# A nanobody against Bacteroidota acylphosphatase

The target is acylphosphatase from Bacteroidota: MKAVKISVRGKVQGVFFRASAKHQAKSLSLVGWCRNEADGSVLINIEGKEQDVNDFIDWCSLGPELSKVEEVMVELIPVTQGFEDFEIRR

The starting nanobody, numbered sequentially along its chain like the target: QVQLQESGGGLVQPGGSLRLSCAASGSFRGIHMGGWYRQVPGKERELVATIASNGKTYFADSARGRFTISRGNAKNTVYLQMNNLKPEDTAVYYCWSLVVGGIYTTTWGQGTQVTVSS

This is the structural model for those sequences.
Amino acid sequence: MKAVKISVRGKVQGVFFRASAKHQAKSLSLVGWCRNEADGSVLINIEGKEQDVNDFIDWCSLGPELSKVEEVMVELIPVTQGFEDFEIRR
Amino acid sequence: QVQLQESGGGLVQPGGSLRLSCAASGSFRGIHMGGWYRQVPGKERELVATIASNGKTYFADSARGRFTISRGNAKNTVYLQMNNLKPEDTAVYYCWSLVVGGIYTTTWGQGTQVTVSS
């Protein structure tokens, strides 16, 4: 089990990033949440199997078709096991 | 701090080949994934190719079939092999990597010029 907090910067809001992230997370059996930040970034908290988390991190560097990802920052965090699904938060 | 250094750019005739290298140096624990963008002055940068942490590759339509991307044995260097080059491939090529340290961060190189001209 691995858990990470991911900050994604660039043209990443208003481009279906959060909806695409939800689809990716569900396809990889990952749980957690994502939200838009006031500074224009997307913040993502996920946990699951290590390889699936790594695959999600790789996807974040590409993003959905309409996005232009410029920077990804990933911090390892403690696994909480406090999530049952992946949701988009405000 | 980590630095990425591109090399291998230059002037080449149409139909020719170049191999770009992106070497990481400095204080880091590894490279999670890497890739190449290119930019023509006055235009937005364009993704060319990526290589993921599991070795899976992606290529933009303009590069597919002509370019390959790989990692060196030590996994601190990413290569872009460009074959059958065309004038429209002329650009500054930038490597980037998601570098592993205390946190993972995206790091960009300074760019290397590729010019395809007779």

All the structures and effects that follow are computational predictions, judged at the binding interface rather than measured.

## The CDR3 strand and the CDR2 loop

We begin with T106S in the binder's CDR3. T106 rests against target E71 and hydrogen-bonds to the backbone of target V72, through both its backbone and its side chain. The mutant comes out ahead in the prediction and becomes the working design. Serine keeps those bonds and also nestles against V72. Shedding a methyl group probably lets the hydroxyl fit more comfortably beside the target's strand.

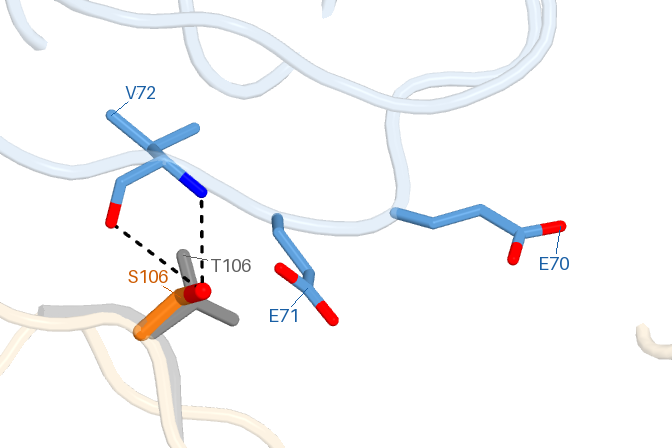
T106S beside target E70, E71 and V72, with the old side chain gray, the new one orange and the target's residues blue. These views use one predicted model apiece and draw its polar contacts as dashes; the text goes by what most predictions agree on, which may be fewer bonds.

Now make the same edit next door, T105S, where the threonine only grazes target V72. Predicted affinity falls, so we keep T105. Serine grazes V72 too, and binder L47 gains contact with target L62, neither of which explains the loss. Threonine's preference for an extended strand may matter here.

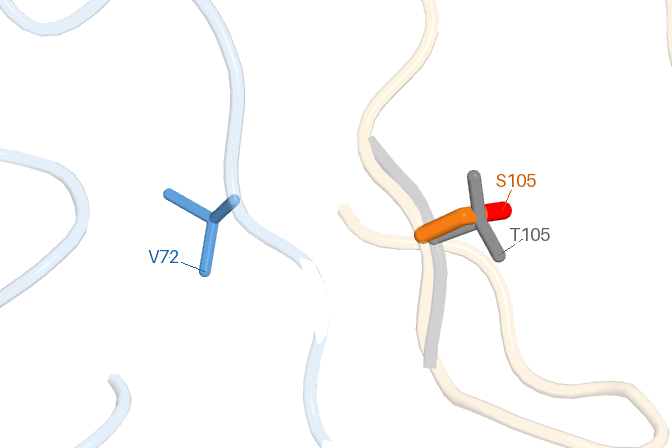
T105S near target V72.

Over in CDR2, we try N54F. The binder's N54 lightly brushes target Q51, D55 and D58. This edit is computed to be strongly unfavorable, and the mutant cannot be placed reliably on the target. A large hydrophobic ring may suit these polar surroundings poorly, or the loop may need asparagine to turn.

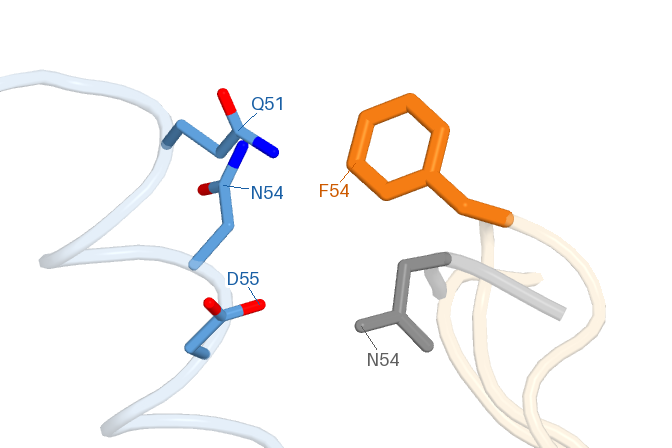
Binder N54F with target Q51, N54 and D55.

Its neighbor takes the edit S53K. Binder S53 hydrogen-bonds to D58 on the target's helix with both backbone and side chain. Predicted affinity drops sharply, and no dependable complex emerges. Lysine beside aspartate sounds attractive, but its long chain probably cannot reproduce serine's close-range bonding.

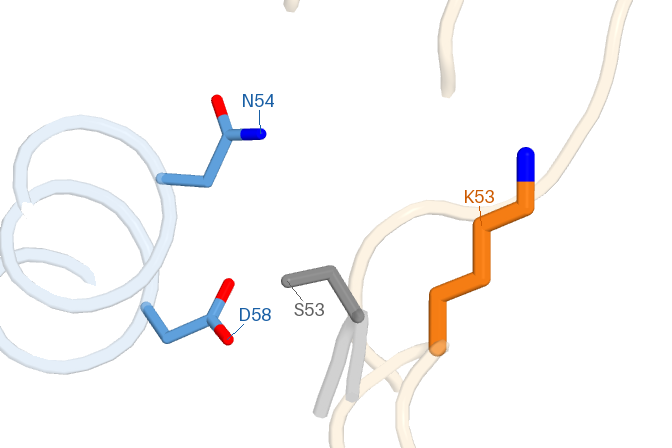
S53K with target N54 and D58.

What about S53G, which removes the side chain that bonds to target D58? This mutant also lands far behind in the prediction, with its placement uncertain. Bulk cannot be the problem for glycine, so together these mutants suggest that the hydroxyl itself matters.

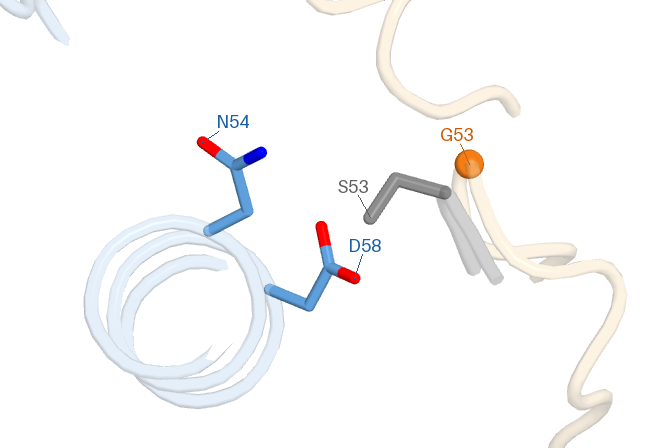
S53G with target N54 and D58.

Back in CDR3 comes Y104I. The tyrosine hydrogen-bonds to target K2, lies against V74 and L76, and pairs its backbone with V74. The edit is predicted to impair binding severely. Isoleucine preserves the V74 contacts, and binder T105 picks up target M73, but K2 and L76 are lost. A short, branched side chain apparently covers too little of this surface.

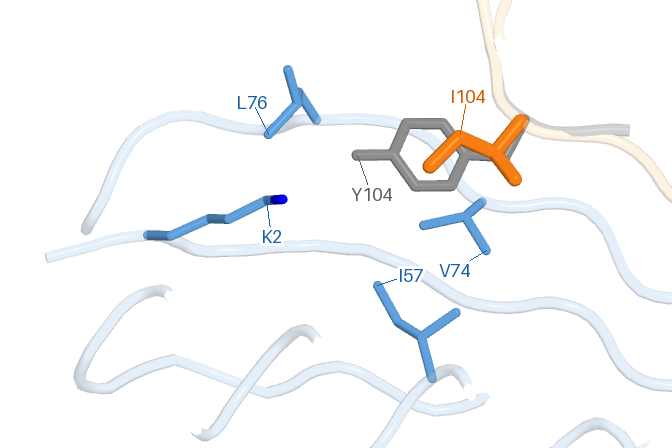
Y104I with target K2, I57, V74 and L76.

## CDR1, CDR2 and the target helix

Turn to CDR1 and H32F. The histidine sits against target N54 and hydrogen-bonds to D58. Predicted affinity rises, and we carry F32 forward. Phenylalanine gives up the hydrogen bond, keeps N54 and reaches target I57. Elsewhere, binder W96 gains a bond to the backbone of target E70, while binder I103 leaves target E75 and binder Y104 loses its bond to target K2. Covering the hydrophobic I57 may be worth more than these exposed polar interactions.

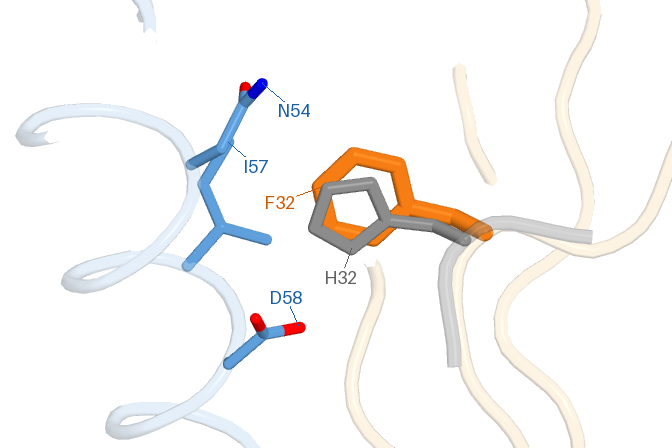
H32F with target N54, I57 and D58.

One position along is M33F, where the methionine leans on target D58 and S61. This edit is computed to be favorable and joins the working design. The ring keeps both partners and adds target L62, so a broad, rigid side chain seems to cover this face of the helix more fully.

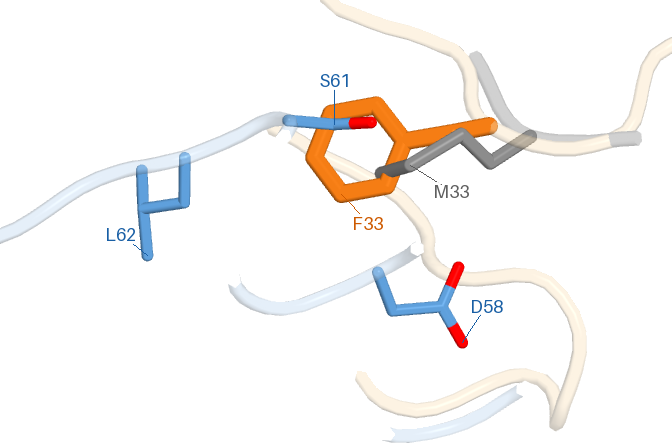
M33F with target D58, S61 and L62.

With both phenylalanines in place, we revisit S53K, again replacing the serine that bonds to target D58. Once more predicted affinity is far lower, and there is no trustworthy binding arrangement. The new CDR1 contacts apparently cannot make up for that serine.

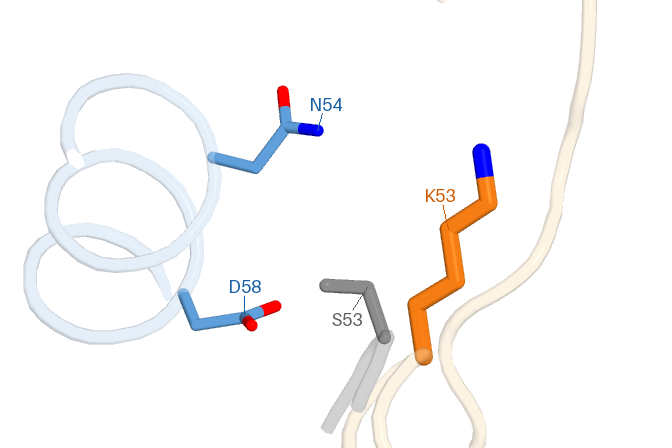
S53K laid onto the earlier design's pose, with target N54 and D58.

## Between the helix and the strands

Next is Y104Q. The tyrosine now lies against target V74 and L76, its backbone still paired with V74. The mutant comes out far behind in the prediction and finds no convincing position on the target. Flexible, polar glutamine is probably a poor cover for these hydrophobic residues. Like isoleucine, it lacks a broad ring.

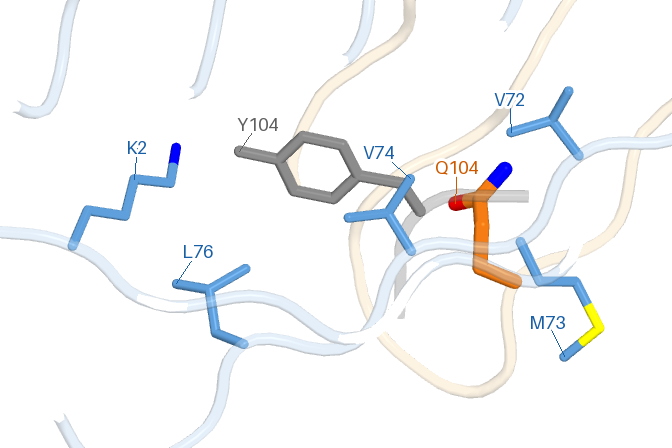
Y104Q laid onto the earlier design's pose, with target K2, V72, M73, V74 and L76.

Now combine F33L, T50E and S106D. Binder F33 covers target D58, S61 and L62, T50 in CDR2 just reaches L62, and S106 bonds to the V72 backbone. The combination is computed to be highly unfavorable, leaving the complex unresolved. It removes a ring and brings negative charges toward an already acidic surface. Either could hurt, and we cannot separate them.

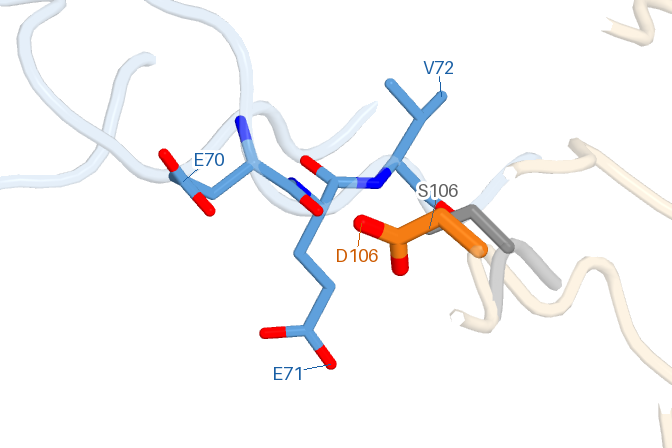
S106D laid onto the earlier design's pose, with target E70, E71 and V72.

The next mutant enlarges three side chains with F33W, A52L and Y104W. Binder F33 lies across target D58, S61 and L62, A52 in CDR2 touches D58, and Y104 meets V74 and L76. Predicted affinity falls steeply. W33 only skims target I57, D58 and S61, while L52 stays against D58. W104 holds V74 but misses L76, and binder T50 settles against target L62. Crowding at the helix may displace the binder, though no single edit can be blamed.

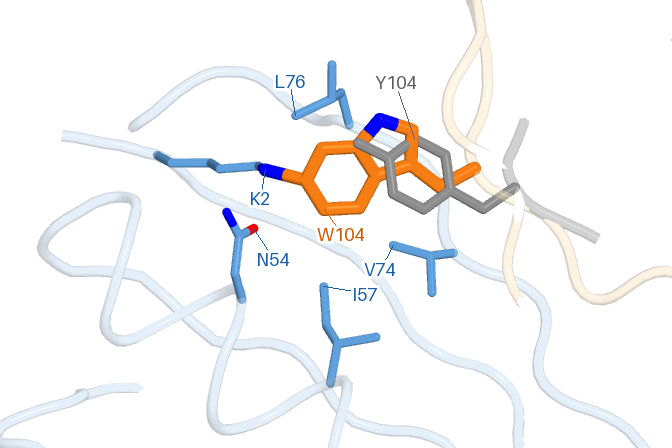
Y104W with target K2, N54, I57, V74 and L76.

Consider F32L alone, replacing the ring that rests on target N54 and I57. It is predicted to impair binding greatly, and the model cannot settle on a pose. Leucine is hydrophobic too, so phenylalanine's reach and flat shape probably count as well.

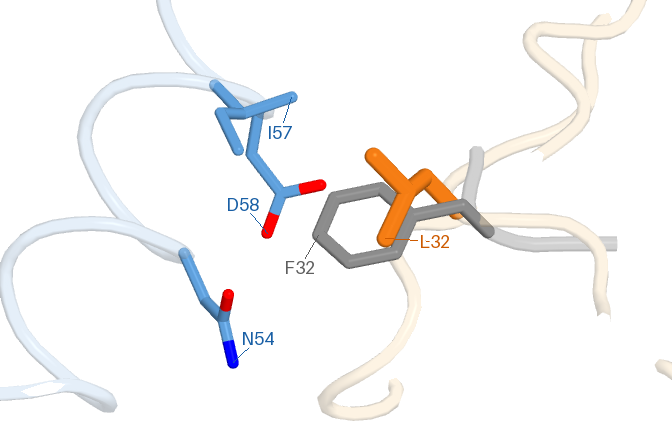
F32L laid onto the earlier design's pose, with target N54, I57 and D58.

Then S106T restores the starting residue where serine touches target V72 and bonds to its backbone. The mutant finishes far behind in the prediction. Threonine touches target E71 and keeps the side-chain bond to V72, but the backbone pairing disappears. Binder W108 also loses its bond to target E70, although binder Y104 regains target K2. The extra methyl seems to disturb the fit along the strand.

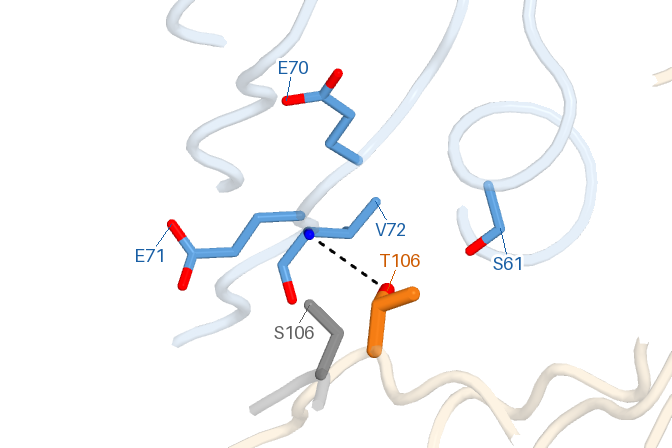
S106T with target S61, E70, E71 and V72.

## The aromatic positions and the strand edge

Here we combine G34A in CDR1 with G102E and Y104W in CDR3. Neither glycine has a lasting contact with the target, while Y104 lies on target V74 and L76. Predicted affinity is higher, and all three edits enter the working design. W104 retains those partners and the backbone pairing, and extends to target I57. Binder F32 adds target D58.

The larger ring plausibly bridges helix and strand. A34 and E102 still make no lasting contact, but could shape their loops. Since Y104W also appeared in a mutant that fell far behind, credit belongs to the combination.

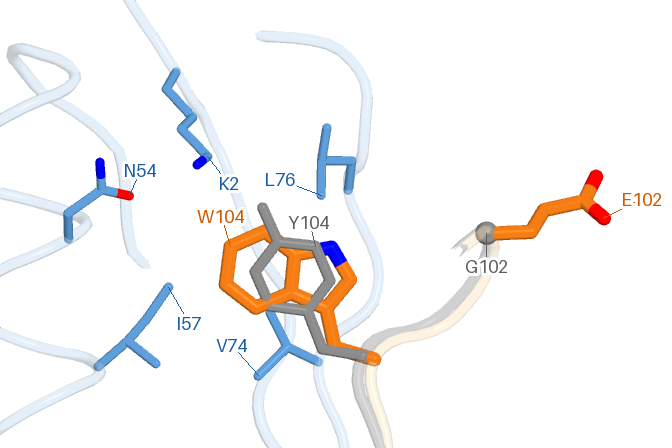
Y104W and G102E, with target K2, N54, I57, V74 and L76.

Now S106F puts a ring in place of the hydroxyl that bonds to target V72. Predicted affinity is much lower. Phenylalanine keeps the backbone pairing and touches target S61, V69, E70, E71 and V72. Binder T50, L98 and I103 also gain contact with target L62, V74 and E75, respectively. But the hydroxyl bond is gone, binder W96 loses target E70 and V72, and binder Y58 loses target L62. The ring probably wedges its neighbors out of place, so a wider footprint need not mean a better fit.

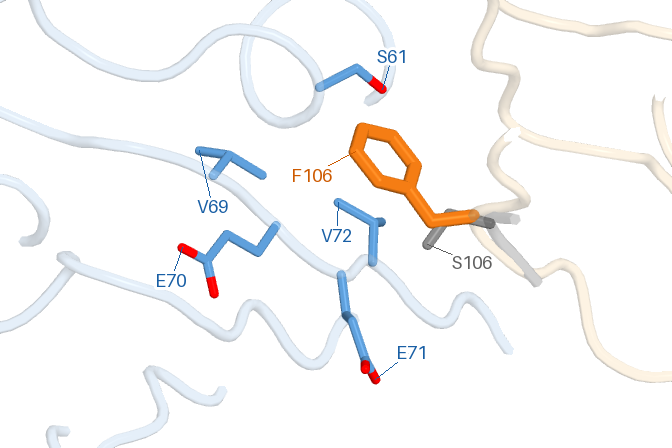
S106F with target S61, V69, E70, E71 and V72.

Take F32V, T50N and W104Y together. Binder F32 covers target N54, I57 and D58, T50 brushes L62, and W104 spans I57, V74 and L76. These edits are computed to be very unfavorable, with no reliable model of the complex. Shrinking both side chains that meet target I57 is a plausible cause, though T50N may contribute.

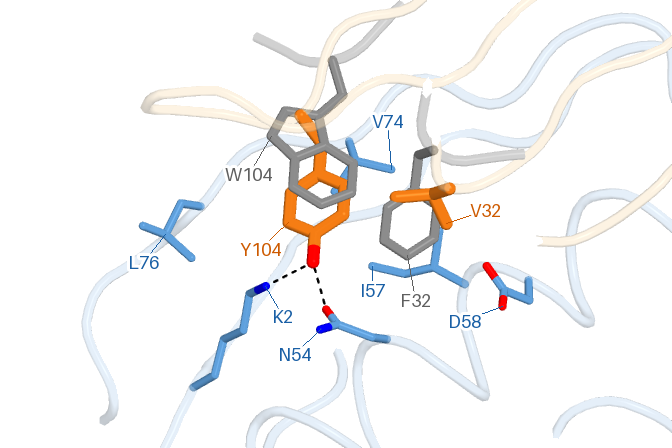
W104Y and F32V, with target K2, N54, I57, D58, V74 and L76.

F32H, W104Y and S106T return three positions to their starting residues. Going in, binder F32 and W104 share target I57, and S106 bonds to target V72. The prediction puts this mutant far behind. H32 hydrogen-bonds to target N54 and D58, Y104 bonds to K2, and T106 keeps the V72 bonds. Yet neither ring reaches I57, Y104 misses L76, and binder W96 loses target E70 and V72. The added polar bonds apparently do not repay the lost packing.

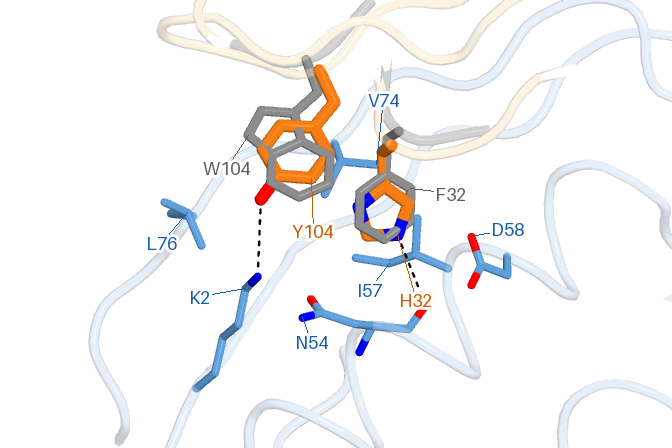
W104Y and F32H, with target K2, N54, I57, D58, V74 and L76.

Within CDR3, we try L98A, T105H and S106Y. Binder L98 presses against target V72, T105 skims V72 and M73, and S106 bonds to the V72 backbone. Predicted affinity falls a long way, and the binder's position becomes uncertain. Tyrosine may crowd the strand as phenylalanine seemed to, and alanine offers V72 less cover, but their effects are not isolated.

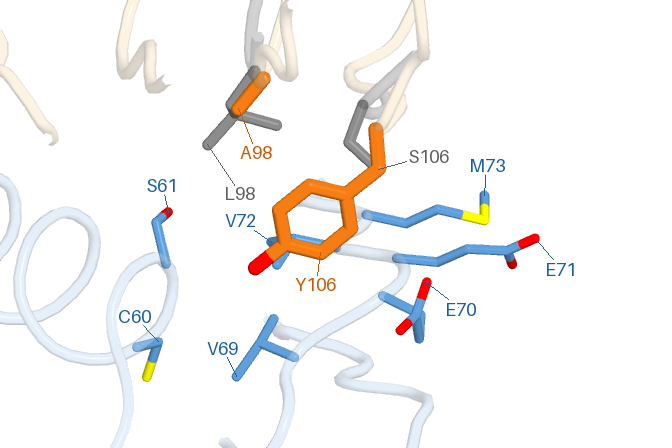
S106Y and L98A laid onto the earlier design's pose, with target C60, S61, V69, E70, E71, V72 and M73.

## What this target wants

The best design carries H32F, M33F, G34A, G102E, Y104W and T106S. It comes out far ahead of the start in the prediction, with a confidently modelled interface.

Its sequence is: QVQLQESGGGLVQPGGSLRLSCAASGSFRGIFFAGWYRQVPGKERELVATIASNGKTYFADSARGRFTISRGNAKNTVYLQMNNLKPEDTAVYYCWSLVVGEIWTSTWGQGTQVTVSS

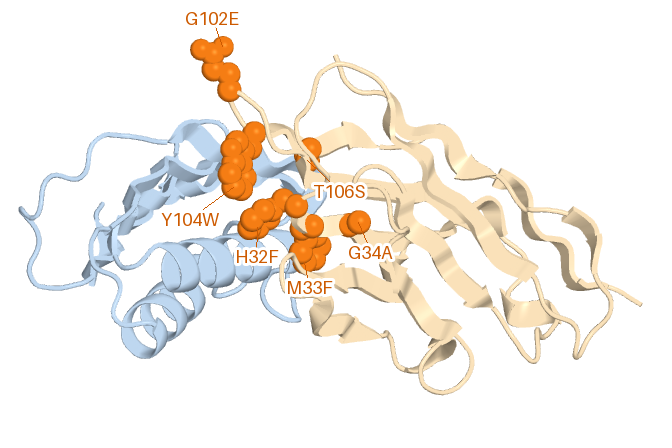
The final complex, with the target pale blue, the binder pale orange and the side chains that differ from the start as orange spheres.

On the target's helix, the predictions favor phenylalanines at binder positions 32 and 33, together covering target N54, I57, D58, S61 and L62. They also favor serine at 53, bonded to target D58, and keeping the binder's N54 beside it. Binder A52 and Y58 add contact with target D58 and L62.

Along the target's strands, they favor backbone pairing with V72 and V74, a small serine at binder position 106 and threonine at 105. Position 104 suits a broad aromatic ring: tryptophan, in the company of A34 and E102, spans target I57, V74 and L76. Binder W96, L98, I103 and W108 line the stretch from target E70 to M73, and framework E44 forms a salt bridge with target K68.

The predictions argue against bulk at 106, losing the hydroxyl at 53, and exchanging the rings at 32 or 104 for smaller aliphatic or polar side chains. Overall, they favor aromatic cover over the target's hydrophobic patches, with small serines where close hydrogen bonds are needed.